The starting design is an 89-residue helical minibinder set against 1-deoxy-D-xylulose-5-phosphate synthase from Pseudomonadota, or possibly one domain of it. Its first helix lies across the target's strands and neighboring loops, while its third follows a loop alongside.

Target sequence: MREARSRIMYIEDKSLGLAGPARIGRVYFSKSGKTLYYRGKTFQSLKGRGCKSNFYDIESGDEYWISGPRKDRNDRLYGGNDGVVVDEDIAQEYFAYVSGVPK

Starting design: DELPFMELQQELLYQMGLAKILAKLDKEQLKRFEKVMGELDDVFDDLSDKDREEMLEKIKENLKNVKNFDQFEKVMKEIMKKFKKLLAQ

The predicted pose of the binder on its target:
């Protein structure tokens, strides 16, 4: 049996506009990598058809931007001052990654 | 696998300054952008890993001097035309 693949990622809700609530968390991928799972939600790719987003929640239709987190923590594409919530279960790993210095 | 295309999108938007261009687009230009990116995803999905890497390098090379959406659209369409021709052979 293949284990589900996962990555720490940046997840931003785009349902309210170009900037929205965002989190850093562990995202799980389907075997094909076309479907993503996070916090009980299932996402499908927009296949590049969103102007501000790349995935949508299949139940709500809400659009999201989901990406690999940047080391400089500058993940917001269009600005905004809202904080980014870092999920507790991966916070230590994420902050080690963005610091660049595990010492 | 969607990870390579997500990385391409991130590269375009962050590394090549495309987000600043997108912030200034009107509704018609945004629709054109969506069409370009949808076509790019379709082409990228059909390419081998080697050709994906080549396409990314072409995009990086040709977008260095792009300063507006019209230039971006022209460059991307030309690159995609080349790789679509390879897929048709």
């Amino acid at each position: 049996m293949r284990e589900a693949r996962s990555r720490i990622m940046y997840i931003e809700d785009k349902s309210l506009g170009l900037a929205g609530p965002a989190r850093i968390g562990r995202v799980y991928f389907s075997k094909s990598g076309k479907t993503l799972y996070y916090r009980g939600k299932t996402f499908q790719s927009l296949k590049g058809r969103g102007c501000k987003s790349n995935f949508y929640d299949i139940e709500s239709g809400d659009e999201y931007w989901i990406s690999g987190p940047r080391k400089d923590r500058n993940d917001r594409l269009y600005g905004g001052n809202d904080g980014v919530v870092v999920d507790e279960d991966i916070a230590q790993e994420y902050f080690a990654y963005v610091s660049g210095v595990p010492k | 696998d969607e990870l390579p295309f997500m990385e391409l999108q991130q590269e375009l938007l962050y590394q090549m300054g495309l987000a600043k261009i997108l912030a200034k687009l009107d509704k018609e230009q945004l629709k054109r952008f969506e069409k370009v990116m949808g076509e790019l995803d379709d082409v990228f999905d059909d390419l081998s890993d080697k050709d994906r890497e080549e396409m990314l390098e072409k995009i990086k090379e040709n977008l260095k001097n792009v300063k507006n959406f019209d230039q971006f659209e022209k460059v991307m369409k030309e690159i995609m035309k080349k790789f679509k021709k390879l897929l048709a052979q």

On helix 1, binder L3, M6, L13 and Y14 meet a surface that includes target F29, F55, W65 and L77. Helix 3 runs along target K47 to C51, and acidic binder residues on both helices pair with target lysines and arginines. All structures and binding effects here are computed estimates, and none has been tested by experiment.

## Design 1

The swaps are E7→W + Y14→S + G38→L. On helix 1, E7 forms a salt bridge with target R7, while Y14 lies against target R70, D75 and L77 and hydrogen-bonds to the D75 backbone. G38, on helix 3, grazes target K47.

The design comes out behind the start in the prediction, with no reliable placement on the target. Losing the tyrosine ring may contribute, but the three effects cannot be separated.

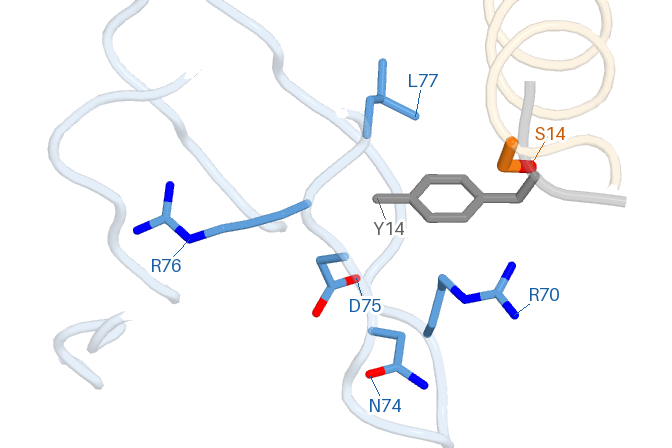
Y14→S near target R70, D75 and L77, with the old side chain gray, the new one orange and target residues blue. In every panel, a dashed line is a polar contact in that particular model; the text counts only contacts that most of the models share.

## Design 2

Y14→D changes only the tyrosine resting against target R70, D75 and L77.

Predicted affinity is lower, and the binding geometry is uncertain. Aspartate probably cannot cover the same surface, and it brings a negative charge toward target D75.

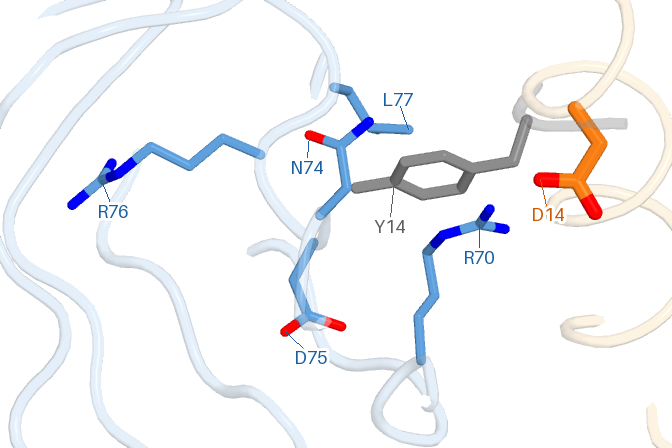
Y14→D, laid onto the earlier design's pose, near target R70, D75 and L77.

## Design 3

D41→E lengthens a helix 3 side chain that touches target K47 and forms a salt bridge with it.

The predicted effect is about neutral, so the start remains the running best. E41 still touches K47 but trades the salt bridge for a hydrogen bond to target S45, while binder E2 loses its own bond to S45. Gains and losses may roughly cancel.

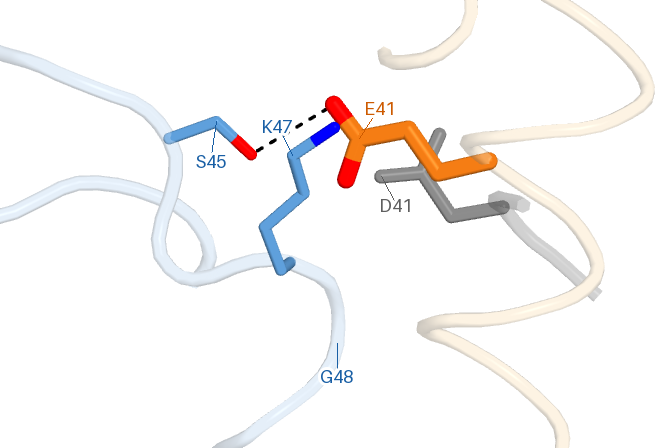
D41→E beside target S45, K47 and G48.

## Design 4

This design combines E2→S + Y14→H + M37→H. E2, early in helix 1, touches target K34, S45 and F55 and hydrogen-bonds to S45. Y14 sits against the target's D75 loop, and M37, on helix 3, covers target G48.

The predicted effect is negative, and no dependable complex emerges. The shorter side chains at 2 and 14 may fall short of their partners, though no single swap can be blamed.

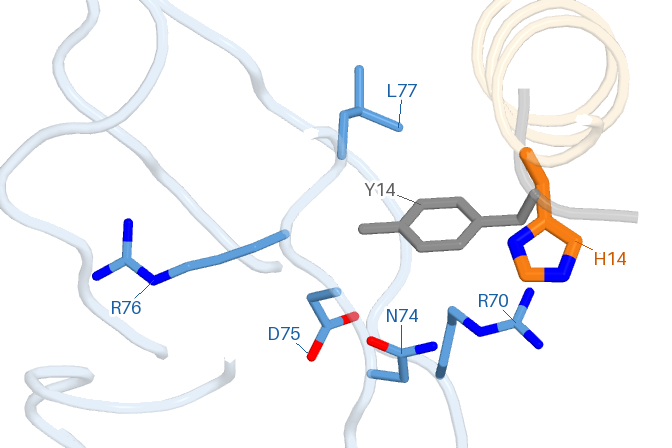
Y14→H near target R70, D75 and L77.

## Design 5

L3→F + L22→M + E34→L alters each helix in turn. L3 rests on target R7 and F29, L22 brushes target C51 and Y78, and E34 lies along target R49.

It comes out behind in the prediction. Its placement is too uncertain for contacts to explain why.

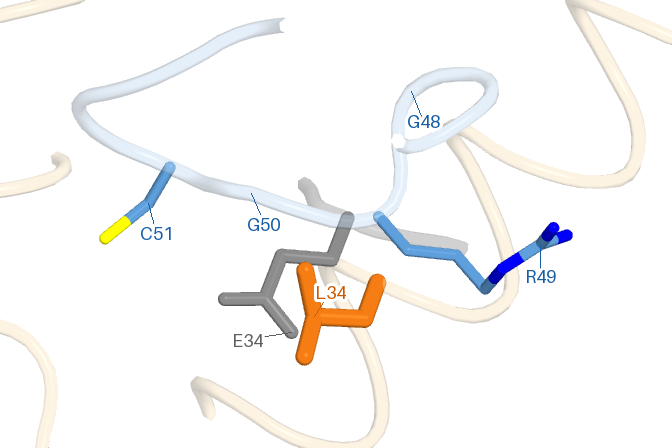
E34→L beside the target loop from G48 to C51.

## Design 6

Q10→E puts an acid in place of a helix 1 amide that hydrogen-bonds to the backbone of target G68.

Predicted affinity is higher, and this becomes the running best. E10 keeps that bond and adds contact with target S67. Elsewhere, binder D41 gains a salt bridge to target K34, while binder E7 loses its bridge to target R7. A negative charge plausibly suits the neighborhood of target R70.

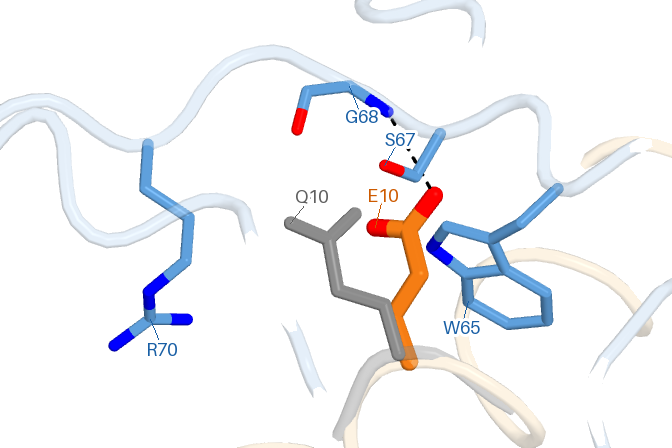
Q10→E among target W65, S67, G68 and R70.

## Design 7

L22→N places a polar amide on helix 2, where leucine lightly touches target C51 and Y78.

The predicted effect is strongly negative, with no well-defined pose. Such light contacts hardly explain the loss; leucine may also help hold the binder's helices together.

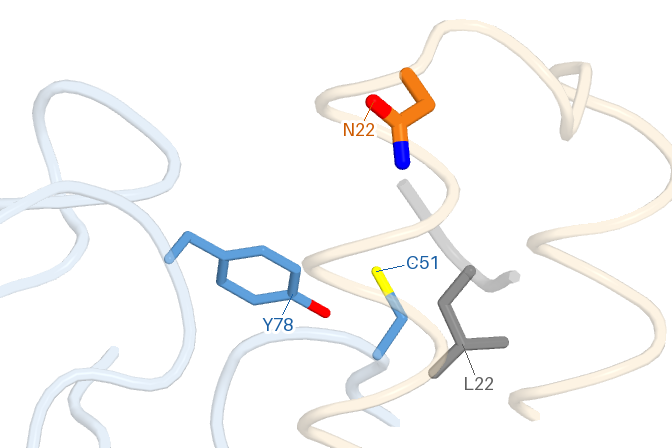
L22→N, laid onto the earlier design's pose, near target C51 and Y78.

## Design 8

F5→P replaces the helix 1 ring that covers target G48.

The design comes out far behind in the prediction and cannot be placed reliably. Proline removes the aromatic surface and lacks a backbone amide hydrogen, so it may disturb the helix too.

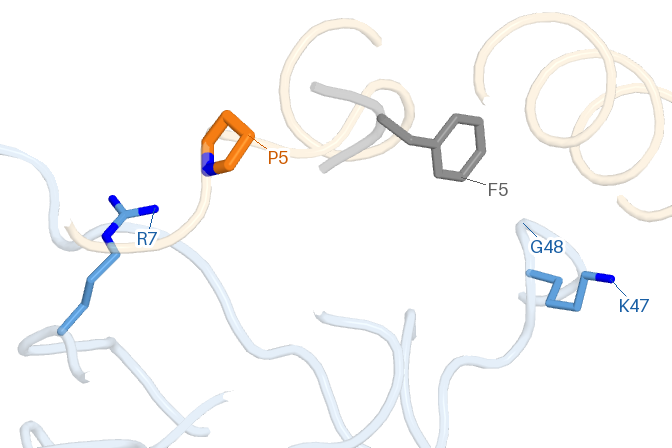
F5→P, laid onto the earlier design's pose, near target K47 and G48.

## Design 9

Q9→L changes a helix 1 glutamine that, in the running best, only skims target G48, N54 and W65.

Predicted affinity is much lower, and the arrangement of the complex is unclear. The contacts offer little explanation, though a branched, nonpolar side chain may fit this partly polar spot poorly.

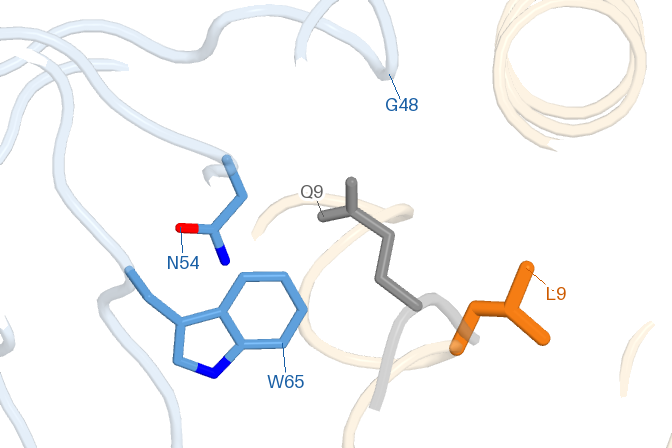
Q9→L near target G48, N54 and W65.

## Design 10

E10→F puts a ring where glutamate touches target S67 and bonds to the G68 backbone.

The predicted effect is negative, so E10 stays. F10 lies against target W65, S67 and R70, but the hydrogen bond is gone, as is the bridge from binder D41 to target K34. Broader contact apparently does not repay these polar losses.

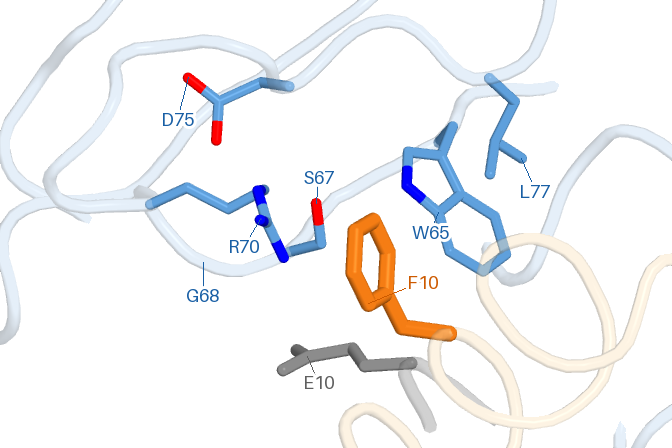
E10→F among target W65, S67, G68 and R70.

## Design 11

The swaps are E10→K + Y14→K + D41→E. E10 bonds to target G68, and Y14 now hydrogen-bonds to target W65 and S67 as well as D75. D41 pairs with target K34 and touches K47.

Predicted affinity is far lower, with no trustworthy pose. Since D41→E alone is about neutral in the starting design, suspicion falls on the lysines, which give up the old side chains' bonds and bring positive charge near target R70.

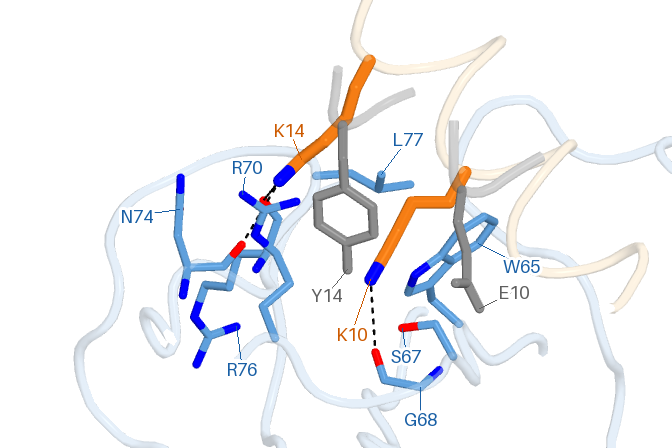
Y14→K + E10→K near target W65, S67, G68 and R70.

## Design 12

Y14→Q puts a flexible amide where the ring meets target W65, R70, D75 and L77.

This comes out behind in the prediction, its placement unresolved. Glutamine can form hydrogen bonds, so the result suggests that tyrosine's reach and flat surface matter as well.

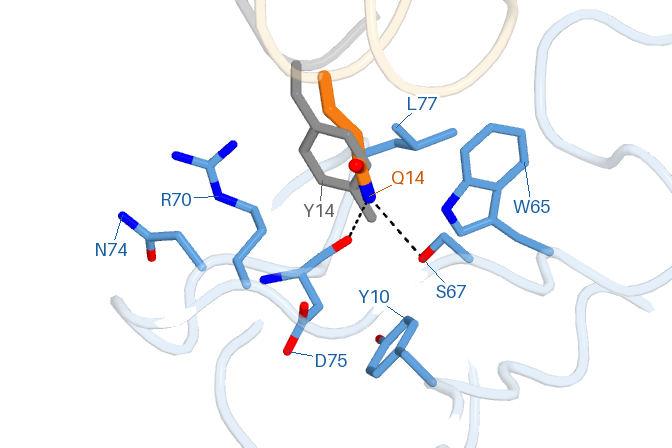
Y14→Q near target W65, S67, R70, D75 and L77.

## Design 13

D41→Y replaces the helix 3 acid that pairs with target K34 and touches K47.

The predicted effect is large and positive, and Y41 joins E10 in the running best. Tyrosine hydrogen-bonds to target K34 and lies against K47. Binder D1 and E2 gain backbone hydrogen bonds to target S32 and G33, although binder D42 loses a salt bridge to K47. The ring may offer the lysine's hydrocarbon stem more surface, and the better-seated binder tip may also help.

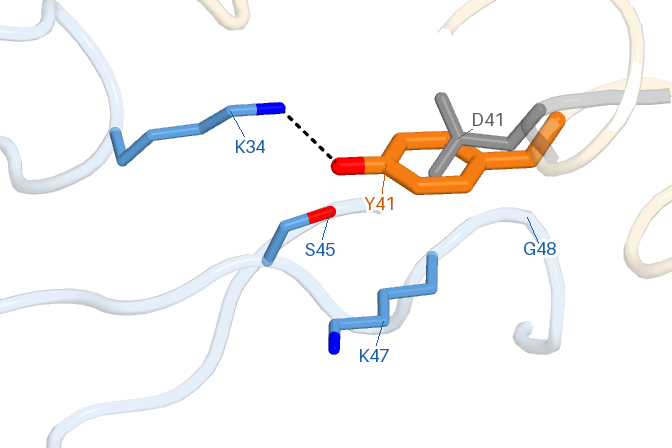
D41→Y beside target K34, S45 and K47.

## Design 14

E2→T + F5→N + E10→N shortens three helix 1 side chains. E2 engages target G33, K34, S45 and F55, F5 covers target G48, and E10 meets target S67 and G68.

The design comes out far behind in the prediction, without a settled pose. Removing two acids and a ring from this basic surface is a plausible cause, but each swap's share is unknown.

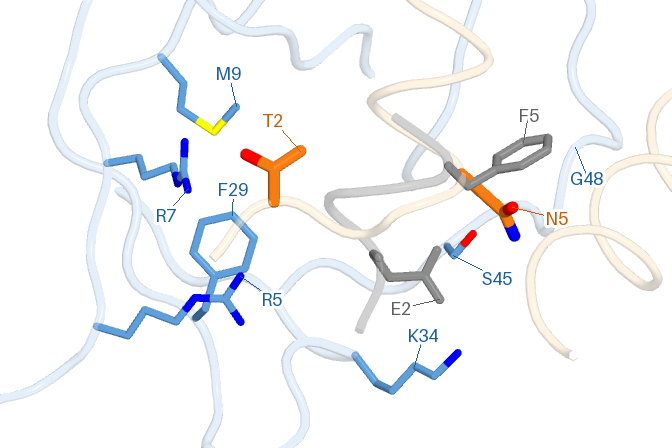
E2→T + F5→N, laid onto the earlier design's pose, near target K34, S45 and G48.

## Design 15

Here the swaps are L22→V + L30→E + E34→K. L22 grazes target C51 and Y78; on helix 3, L30 touches target C51 and E34 touches target R49.

It comes out ahead in the prediction, and all three swaps are carried forward. V22 settles against target K52 and Y78, E30 keeps the C51 contact, and binder K34 stretches along target R49, G50 and C51. Fuller coverage of this loop may explain the gain, though no swap is tested alone.

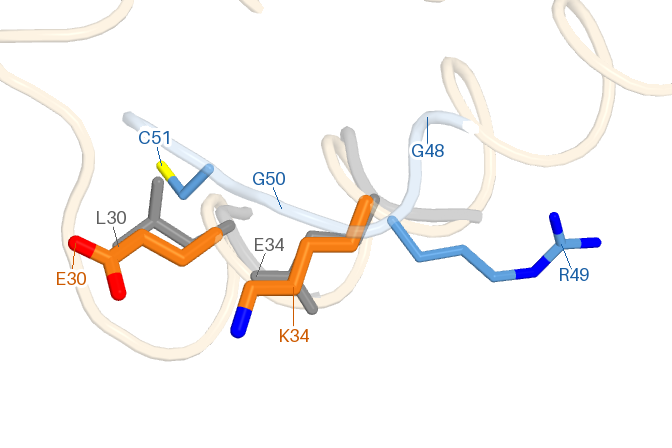
E34→K + L30→E along target G48, R49, G50 and C51.

## Design 16

This design combines E2→M + L13→I + L25→V. E2 hydrogen-bonds to target S45, L13 on helix 1 rests on target W65 and L77, and L25, in a loop, just reaches target C51.

Predicted affinity is much lower. I13 and V25 keep the same partners, while M2 touches target G33 through L36 and F55 but loses the S45 bond. Binder D1 also loses its links to target R5 and S32, and Q9 its close contact with target W65. Weaker polar anchoring at the tip is one possible cause.

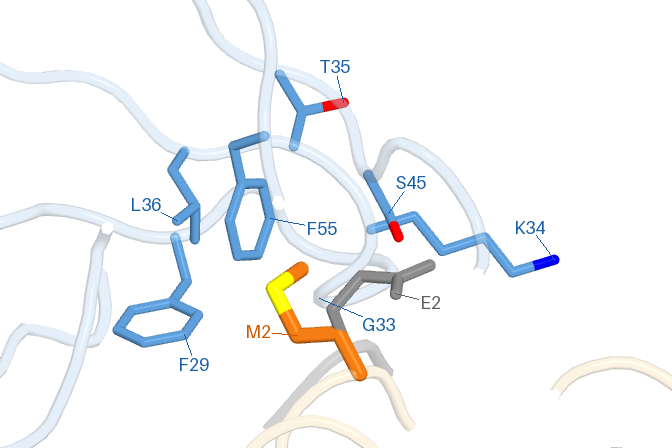
E2→M among target G33, K34, L36, S45 and F55.

## Design 17

Q9→G removes a side chain that now lies against target W65.

The predicted effect is strongly negative, so Q9 stays. Glycine scarcely reaches W65, and its flexibility may weaken helix 1. As leucine also fares poorly here, glutamine's shape and polarity both seem likely to matter.

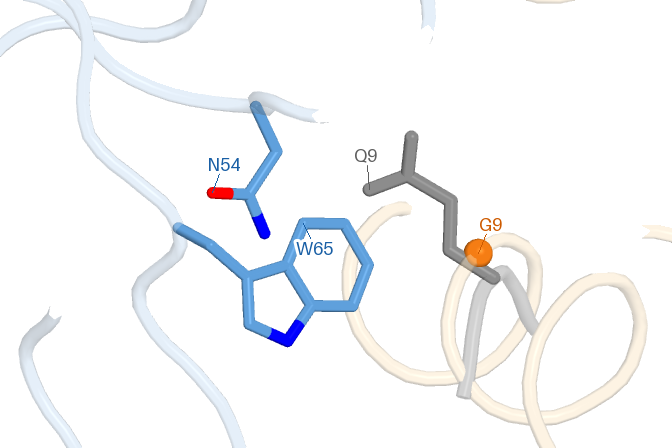
Q9→G beside target N54 and W65.

## The overall best

Design 15 is the overall best, carrying Q10→E + L22→V + L30→E + E34→K + D41→Y. Its predicted affinity is far higher than the start's, and its modeled interface is well defined.

Final design: DELPFMELQEELLYQMGLAKIVAKLDKEQEKRFKKVMGELYDVFDDLSDKDREEMLEKIKENLKNVKNFDQFEKVMKEIMKKFKKLLAQ

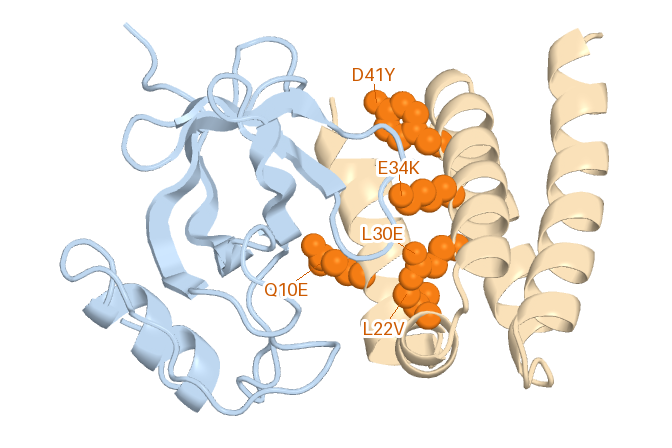
The whole final complex, with the target pale blue, the binder pale orange and side chains that differ from the start as orange spheres.

On helix 1, the predictions favor tyrosine at 14, combining ring contact with hydrogen bonds to target W65, S67 and D75. They prefer glutamate at 10, which bonds to target G68 and, in the final complex, pairs with R70. They also favor glutamine at 9 against target W65 and support keeping F5 over target G48. Glutamate at 2, bonded to target S45, looks useful, though that evidence comes from combined swaps.

On helix 3, the predictions favor tyrosine at 41 against target K47. Binder V22, E30 and K34 are favored as a set around the target loop from R49 to K52. They disfavor proline at 5, glycine or leucine at 9, phenylalanine at 10, smaller polar residues at 14 and asparagine at 22, as well as lysines placed together at 10 and 14.